# Fitting a helical minibinder to 5-hydroxyisourate hydrolase

How can a small helical protein grip a surface that mixes greasy side chains, charges and exposed backbone? This site on bacterial 5-hydroxyisourate hydrolase presents all three, across strands and loops, and any polar group a binder buries must be compensated for the water it loses. Every structure and binding effect described here is computed, not measured.

Target sequence: MSGITTHVLDTAKGKPGKGIQVTLEKKSGNEYQRIGGGKTNDDGRLPGLLADDHELESGIYRISFDTGSYYKSEGLKCFYPEASIVFEIENPTEHFHVPLLISGYGYSTYRGS

Starting binder: SLEEQRRFLLEFVREMIEDRVNIARKEGRPVEEGFERAKEIFLGAVEQMPEEIKAMAESVWKQARREVAAKIARQQ

In silico complex, binder last:
Amino acid sequence: MSGITTHVLDTAKGKPGKGIQVTLEKKSGNEYQRIGGGKTNDDGRLPGLLADDHELESGIYRISFDTGSYYKSEGLKCFYPEASIVFEIENPTEHFHVPLLISGYGYSTYRGS
Amino acid sequence: SLEEQRRFLLEFVREMIEDRVNIARKEGRPVEEGFERAKEIFLGAVEQMPEEIKAMAESVWKQARREVAAKIARQQ
């Protein structure tokens, strides 16, 4: 299991957020650099978000979800063309689960493990 | 179907509770704080759901909480 994982709940429909493009980046200086990504699967998960051999480091990360395209394909309007969550890893030996709970009018996240 | 949606929500909520409980334990805090934080997150998300899904929210929460509490008890 990679060091950073996600899971998308589509709260507008009460179902997994399937097929959402996700991008994971790490901050280096003032710039973010892509370190992983992909599309969520039928369960709203993305097992391949980070390569299995990726060495996690402490620092600031950003995970971004293409919520606009997702809700357009679902036939709904979404206020969020994308949803981005910035978080900090202090101990890179831990596992960090960063889920998205999203509707067209609001989203939230929480730190999981 | 509503049955499929309930099953998914149950899985998601169980994972959420387990995650928050694990974090509370690692930080030396009572597991009850993990349960309470997970409940707050779930109820907040439920407010955005369709009414037929909201109607099952209490049942989903109670089942998930019971199942995780039983799992924790077996680990002691």
């Amino acid at each position: 299991m990679s060091g950073i994982t996600t899971h998308v709940l589509d709260t507008a429909k009460g179902k997994p957020g399937k097929g959402i493009q996700v991008t994971l980046e790490k901050k280096s200086g003032n710039e973010y650099q892509r370190i992983g990504g992909g599309k969520t699967n039928d369960d709203g998960r993305l097992p391949g978000l980070l390569a299995d051999d990726h060495e996690l480091e402490s620092g600031i990360y950003r995970i971004s979800f293409d919520t606009g395209s997702y809700y357009k394909s679902e036939g709904l309007k979404c206020f969020y063309p994308e949803a981005s969550i910035v978080f900090e890893i202090e101990n890179p030996t831990e596992h960090f689960h960063v889920p998205l709970l999203i509707s067209g009018y609001g989203y939230s996240t929480y730190r999981g493990s | 179907s509503l049955e499929e949606q309930r099953r998914f929500l149950l899985e998601f909520v169980r994972e959420m509770i387990e995650d928050r409980v694990n974090i509370a334990r690692k930080e030396g805090r009572p597991v009850e704080e993990g349960f309470e934080r997970a409940k707050e997150i779930f109820l907040g998300a439920v407010e955005q759901m369709p009414e037929e899904i909201k109607a099952m929210a209490e049942s989903v929460w109670k089942q998930a909480r019971r199942e995780v509490a039983a799992k924790i008890a077996r680990q002691q």

Each round alters the baseline, the best design so far, and replacements carry forward only if they improve on it in the prediction. Three-letter residue names belong to the target unless marked as the binder's.

## Round 1

Glutamine 48, on the binder's second helix, hydrogen-bonds to Ser103. What follows from changing glutamine 48 to arginine?

Predicted affinity is about the same. Arginine rests against Gly106 instead, and the salt bridge from binder Glu11 to Arg45 disappears. The Ser103 bond seems dispensable.

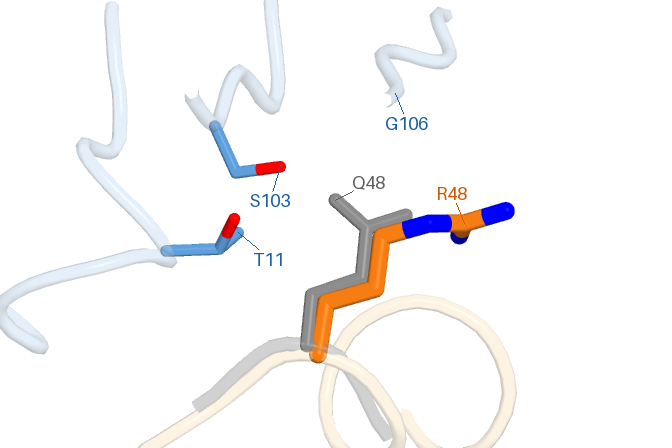
Glutamine 48 to arginine near Ser103 and Gly106, with the old side chain gray, the new one orange and target residues blue. Dashes in these pictures mark polar contacts in a single prediction; the text follows the consensus of the predictions, so the two can differ.

## Round 2

On the first helix, arginine 20 hydrogen-bonds to the backbone of Arg111. Does changing arginine 20 to glutamine matter?

The modelled interaction hardly changes. Glutamine makes the same bond, which evidently needs no positive charge.

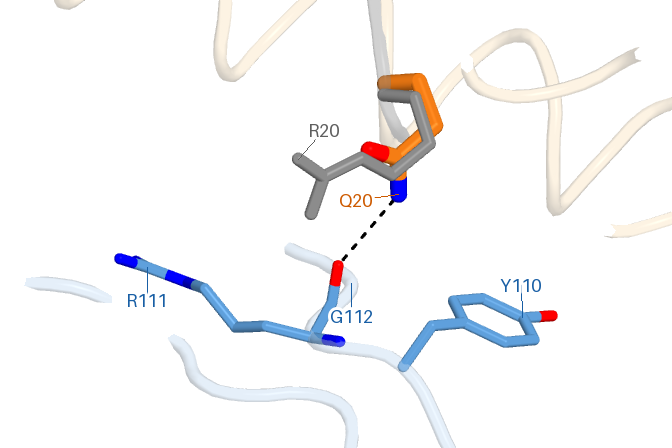
Arginine 20 to glutamine beside Tyr110, Arg111 and Gly112.

## Round 3

Three first-helix residues change: leucine 9 to isoleucine, phenylalanine 12 to asparagine and isoleucine 23 to valine. The leucine touches Leu9, the phenylalanine covers His7, Leu9, Leu101 and Tyr110, and the isoleucine lies along Arg111 to Ser113. What happens?

The modelled interaction gets much weaker. Asparagine hydrogen-bonds to His7 but leaves Leu101 and Tyr110, while the other two largely disengage. Lost nonpolar packing is the likely cost, though no single replacement can be blamed.

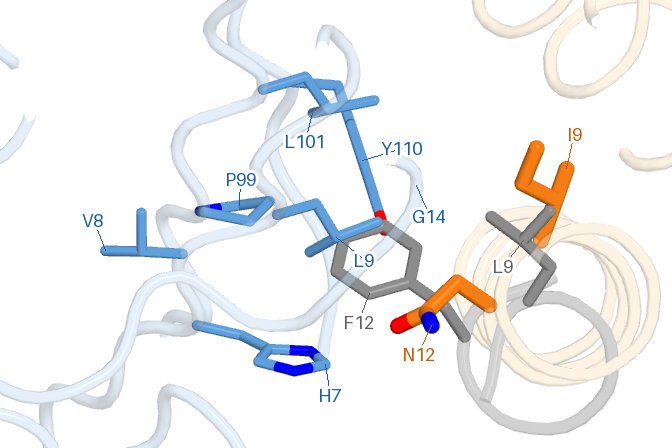
Phenylalanine 12 to asparagine and leucine 9 to isoleucine near His7, Leu9 and Leu101.

## Round 4

What about methionine 16 to leucine, isoleucine 23 to tyrosine and glutamine 48 to histidine? The originals touch Tyr110, the Arg111 loop and Ser103, respectively.

This design comes out far behind in the prediction. Leucine keeps Tyr110 and histidine finds Thr11, but tyrosine settles on nothing, so losing hold of the loop may contribute.

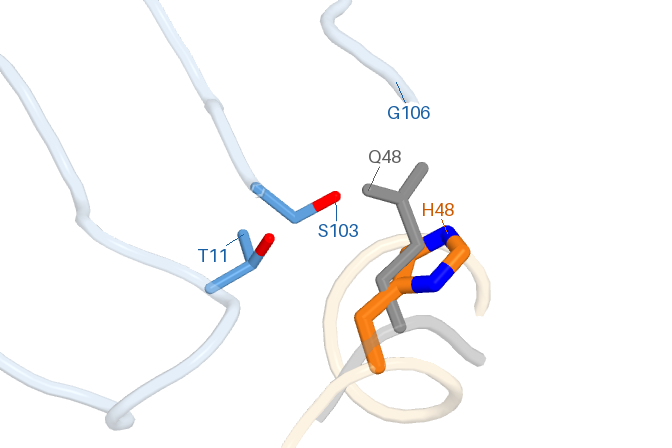
Glutamine 48 to histidine near Thr11 and Ser103.

## Round 5

Isoleucine 41, on the second helix, leans against Tyr110. What does changing isoleucine 41 to valine do?

It is expected to hurt. Valine only grazes Leu101, and binder Arg20 shifts from the Arg111 backbone onto Tyr110. One carbon shorter, valine probably reaches that ring less reliably.

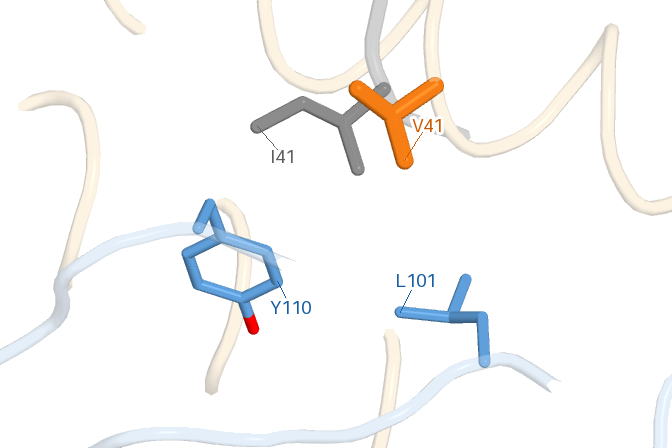
Isoleucine 41 to valine near Leu101 and Tyr110.

## Round 6

Consider phenylalanine 12 to leucine, glutamate 15 to phenylalanine and isoleucine 23 to arginine. Glutamate 15 bonds to His7 and Arg45, between the other two's contacts around Leu9 and Arg111. How does the first helix fare?

Predicted affinity is far lower. The complex has no dependable placement, so new contacts cannot be read or a cause assigned.

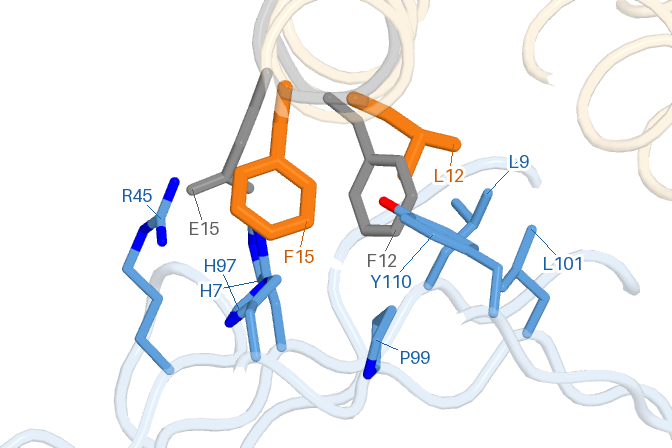
Phenylalanine 12 to leucine and glutamate 15 to phenylalanine, overlaid on the baseline's pose near His7, Leu9 and Arg45.

## Round 7

What results from glutamine 5 to arginine, arginine 20 to leucine and glutamine 48 to lysine? The old residues hydrogen-bond to the Lys13 backbone, the Arg111 backbone and Ser103, respectively.

The modelled interaction gets stronger, and this becomes the baseline. Arg5 of the binder keeps the Lys13 bond, leucine settles on Tyr110, and lysine lies against Tyr105. Covering the tyrosines may repay the lost hydrogen bonds, but the credit cannot be divided.

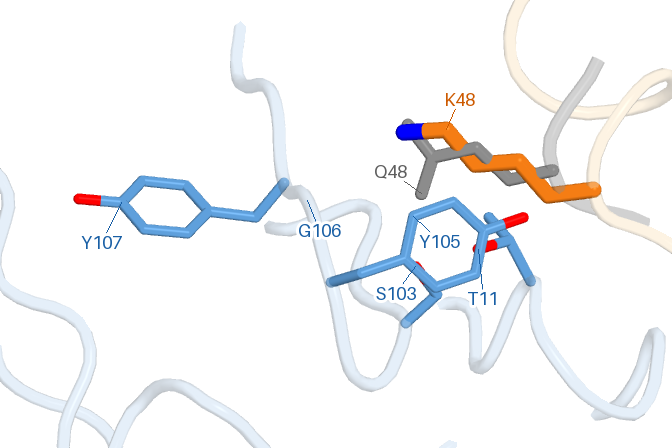
Glutamine 48 to lysine near Ser103 and Tyr105.

## Round 8

Isoleucine 53, on the third helix, only brushes Lys13 and Gly14. Does isoleucine 53 to valine register?

The prediction is essentially level. Valine sits just as loosely, so little packing seems to be at stake.

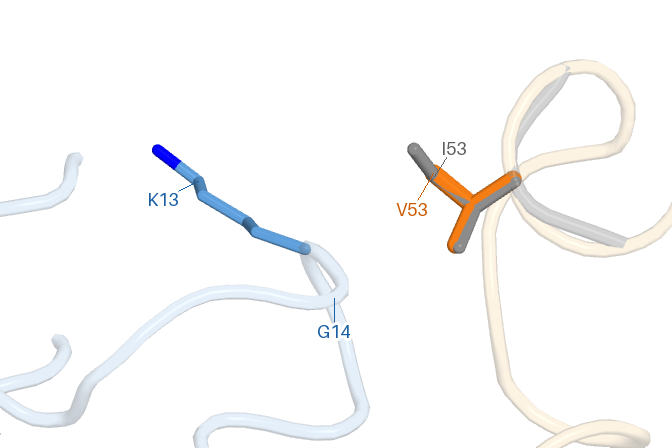
Isoleucine 53 to valine beside Lys13 and Gly14.

## Round 9

Arginine 5 bonds to the Lys13 backbone, methionine 16 touches Tyr110, and isoleucine 23 meets Arg111 and Gly112. What comes of arginine 5 to valine, methionine 16 to phenylalanine and isoleucine 23 to threonine?

Together they are expected to hurt badly. Valine's side chain cannot hydrogen-bond, threonine scarcely reaches Arg111, and although phenylalanine touches Tyr110, binder Ile41 no longer does. Both ends of the first helix appear to loosen.

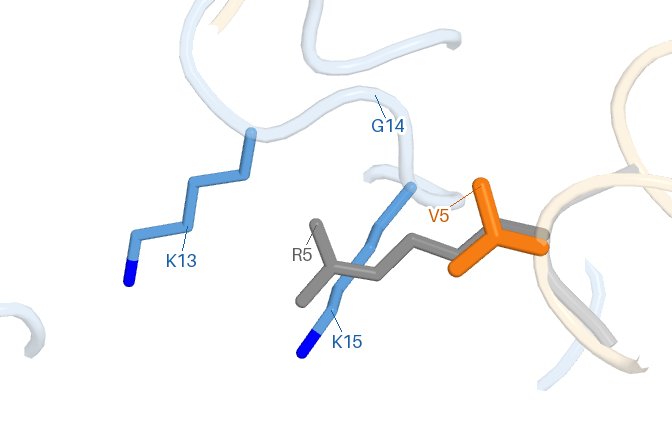
Arginine 5 to valine near Lys13 and Gly14.

## Round 10

Next come phenylalanine 12 to leucine, isoleucine 41 to valine and lysine 48 to glutamate. The phenylalanine now covers His7, Leu9 and Leu101, while the others touch Tyr110 and Tyr105. Which way does this go?

Predicted affinity drops sharply. Glutamate bonds to Ser103 and valine keeps Tyr110 here, but leucine retains only Leu9, and binder Phe8 loses His7. Thinner packing over the strands is a plausible cause.

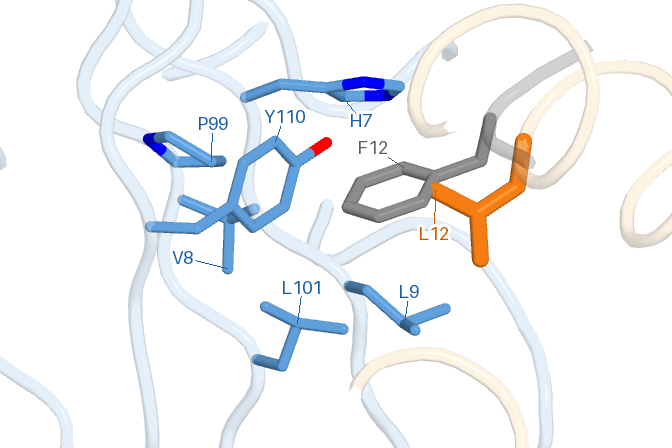
Phenylalanine 12 to leucine near His7, Leu9 and Leu101.

## Round 11

Late in the first helix, lysine 26 forms a salt bridge with Glu94. What does reversing the charge, lysine 26 to glutamate, do?

Predicted affinity barely moves. Glutamate finds no lasting partner, suggesting that this peripheral bridge is worth little, as is common for pairs exposed to water.

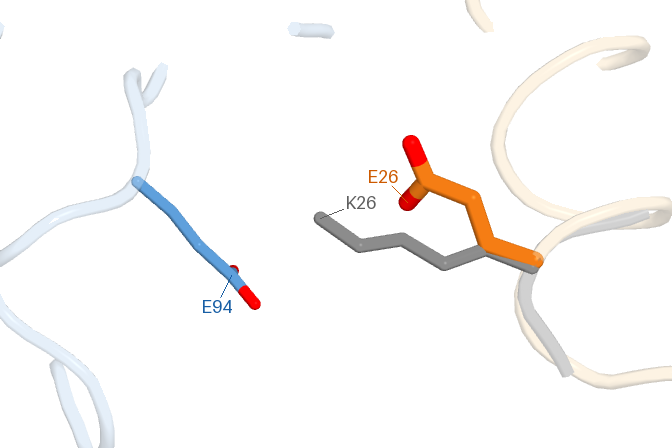
Lysine 26 to glutamate near Glu94.

## Round 12

What if the side chain facing Glu94 goes altogether, with lysine 26 to glycine?

The design comes out about even in the prediction. Glycine makes no steady contact, supporting the view that the bridge is optional.

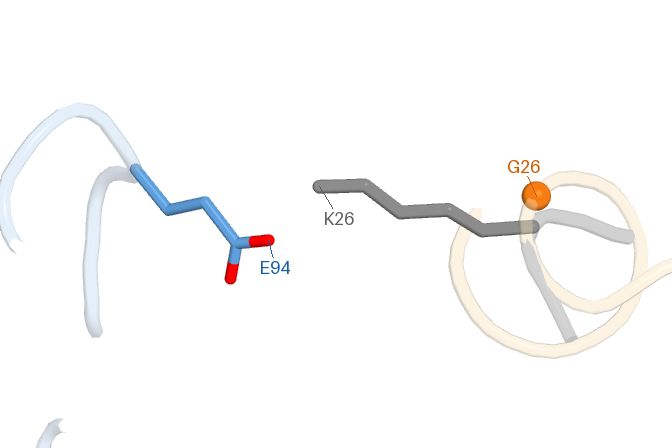
Lysine 26 to glycine near Glu94.

## Round 13

Phenylalanine 8 covers His7, Leu9, Lys15 and Pro16; glutamate 15 engages His7, Arg45 and His97; and alanine 45, on the second helix, skims Thr11 and Leu101. What follows from phenylalanine 8 to leucine, glutamate 15 to arginine and alanine 45 to proline?

The modelled interaction gets far weaker. The binder shifts, with leucine on Pro16 and Asp43, arginine near the like-charged Arg45, and proline grazing Thr11 and Tyr105. Altered packing, repulsion and helix strain from proline could all contribute.

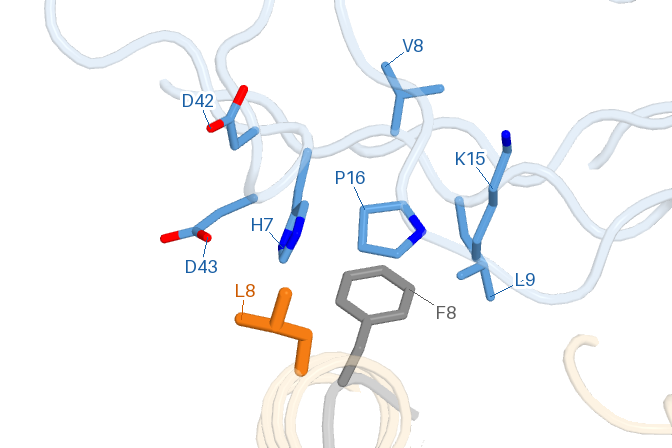
Phenylalanine 8 to leucine near His7, Leu9, Pro16 and Asp43.

## Round 14

Lysine 48 lies against Tyr105. How does lysine 48 to leucine compare?

It is expected to make little difference. Leucine rests on Ser103 instead, so neither the charge nor the Tyr105 contact looks essential.

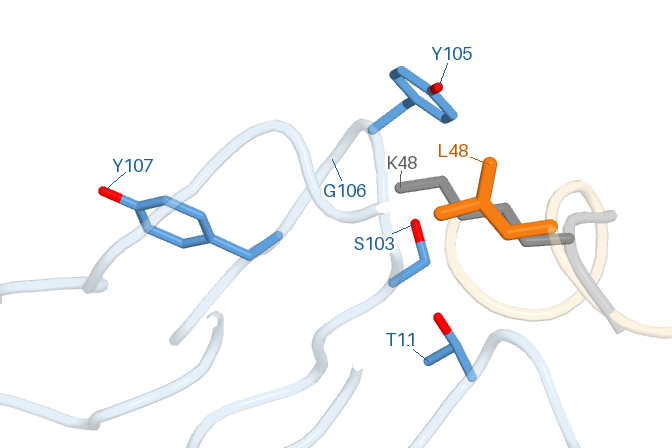
Lysine 48 to leucine near Ser103 and Tyr105.

## Round 15

Take glutamate 15 to arginine, asparagine 22 to isoleucine and isoleucine 41 to valine. The glutamate bonds to His7 and Arg45, the first-helix asparagine skims Ser113, and the isoleucine touches Tyr110. What is the net effect?

Predicted affinity is lower. Arginine faces Arg45, position 22 stays marginal, and valine leaves Tyr110. Repulsion is plausible, but valine alone came out behind in round 5 and might account for the loss.

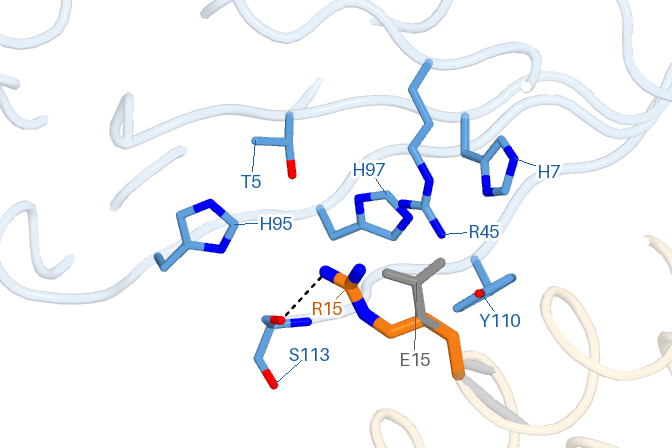
Glutamate 15 to arginine near His7, Arg45 and His97.

## Round 16

What does phenylalanine 12 to threonine do by itself, where the ring spans His7, Leu9 and Leu101?

The modelled interaction gets much weaker. Threonine only brushes His7, binder Leu9 loses the target's Leu9, and binder Glu15 loses both histidines. The broad ring probably both covers the strands and seats its neighbors.

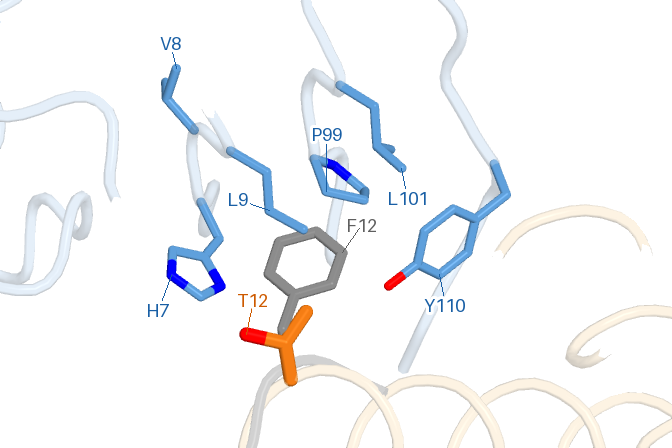
Phenylalanine 12 to threonine near His7, Leu9 and Leu101.

## Round 17

Methionine 49, in the loop after the second helix, touches Leu9, Thr11 and Gly14. What about methionine 49 to phenylalanine?

It comes out ahead in the prediction and becomes the baseline. Phenylalanine keeps Thr11 and Gly14 but drops Leu9, so the contacts alone do not explain the gain. A stiff, flat ring may fit better than flexible methionine.

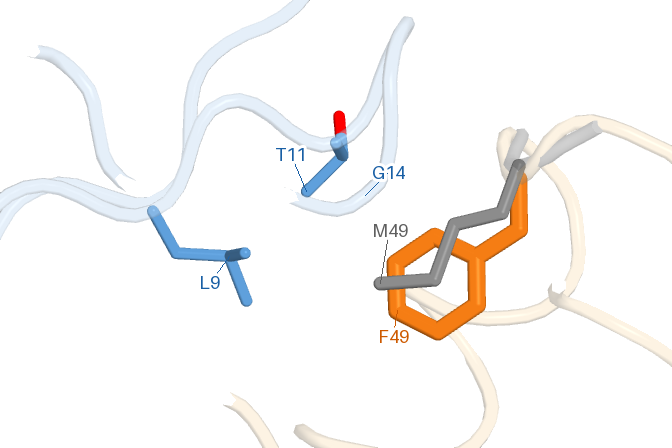
Methionine 49 to phenylalanine near Leu9, Thr11 and Gly14.

## Round 18

Glutamate 15 still engages His7, Arg45 and His97. What is the effect of glutamate 15 to tyrosine?

This replacement is expected to hurt. Tyrosine rests against Arg45 but loses the salt bridge and both histidines, suggesting that this polar cluster prefers a carboxylate.

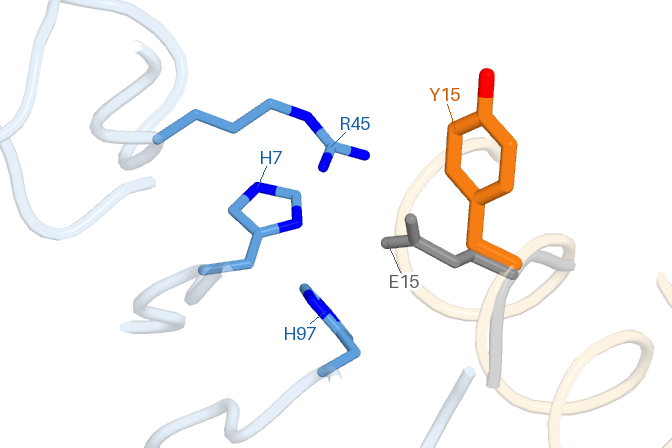
Glutamate 15 to tyrosine near His7, Arg45 and His97.

## Round 19

Arginine 5 bonds to the Lys13 backbone, phenylalanine 12 covers the strands, and lysine 48 touches Thr11 and Tyr105. How do arginine 5 to lysine, phenylalanine 12 to leucine and lysine 48 to valine fare?

They come out far behind in the prediction. Lysine loses the Lys13 bond, valine's backbone bonds to Ser103, and both the new leucine and binder Phe8 lose His7. The missing ring is a likely contributor, given round 16.

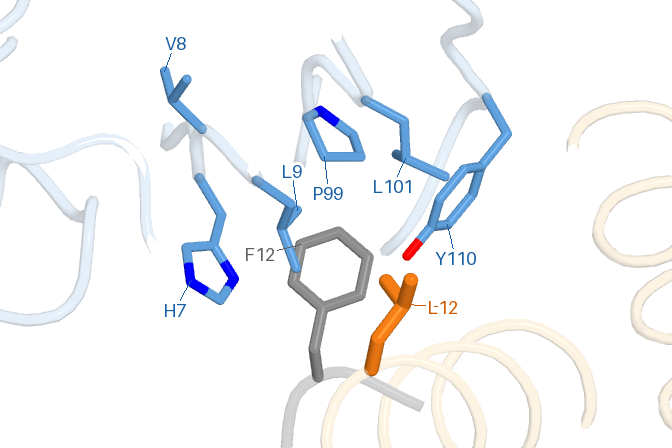
Phenylalanine 12 to leucine near His7, Leu9 and Leu101.

## What the target wants

The best design comes from round 17, carrying Arg5, Leu20, Lys48 and Phe49 on the binder. Its modelled interface is confident, and its predicted affinity is far higher than at the start.

Final binder: SLEERRRFLLEFVREMIEDLVNIARKEGRPVEEGFERAKEIFLGAVEKFPEEIKAMAESVWKQARREVAAKIARQQ

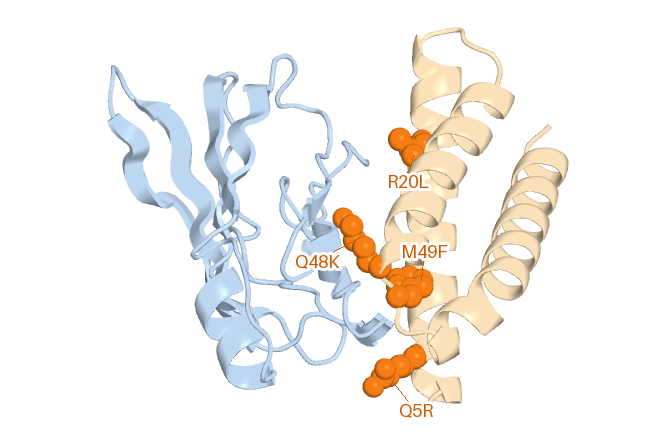
The final complex, with the target pale blue, the binder pale orange and the replaced side chains as orange spheres.

The predictions favor phenylalanine at binder position 12 over His7, Leu9 and Leu101, glutamate at 15 beside His7 and Arg45, isoleucine at 41 against Tyr110, and phenylalanine at 49 against Thr11 and Gly14.

They also lean toward the binder's Phe8 and Leu9 on the strands, Met16 and Leu20 on Tyr110, Ile23 on the Arg111 loop, and a side chain at 5 that bonds to the Lys13 backbone, though these residues are tested only in combinations. Positions 26, 48 and 53 tolerate the single replacements tried.

The predictions argue against shrinking the side chains at 12 or 41 and against giving up the negative charge at 15.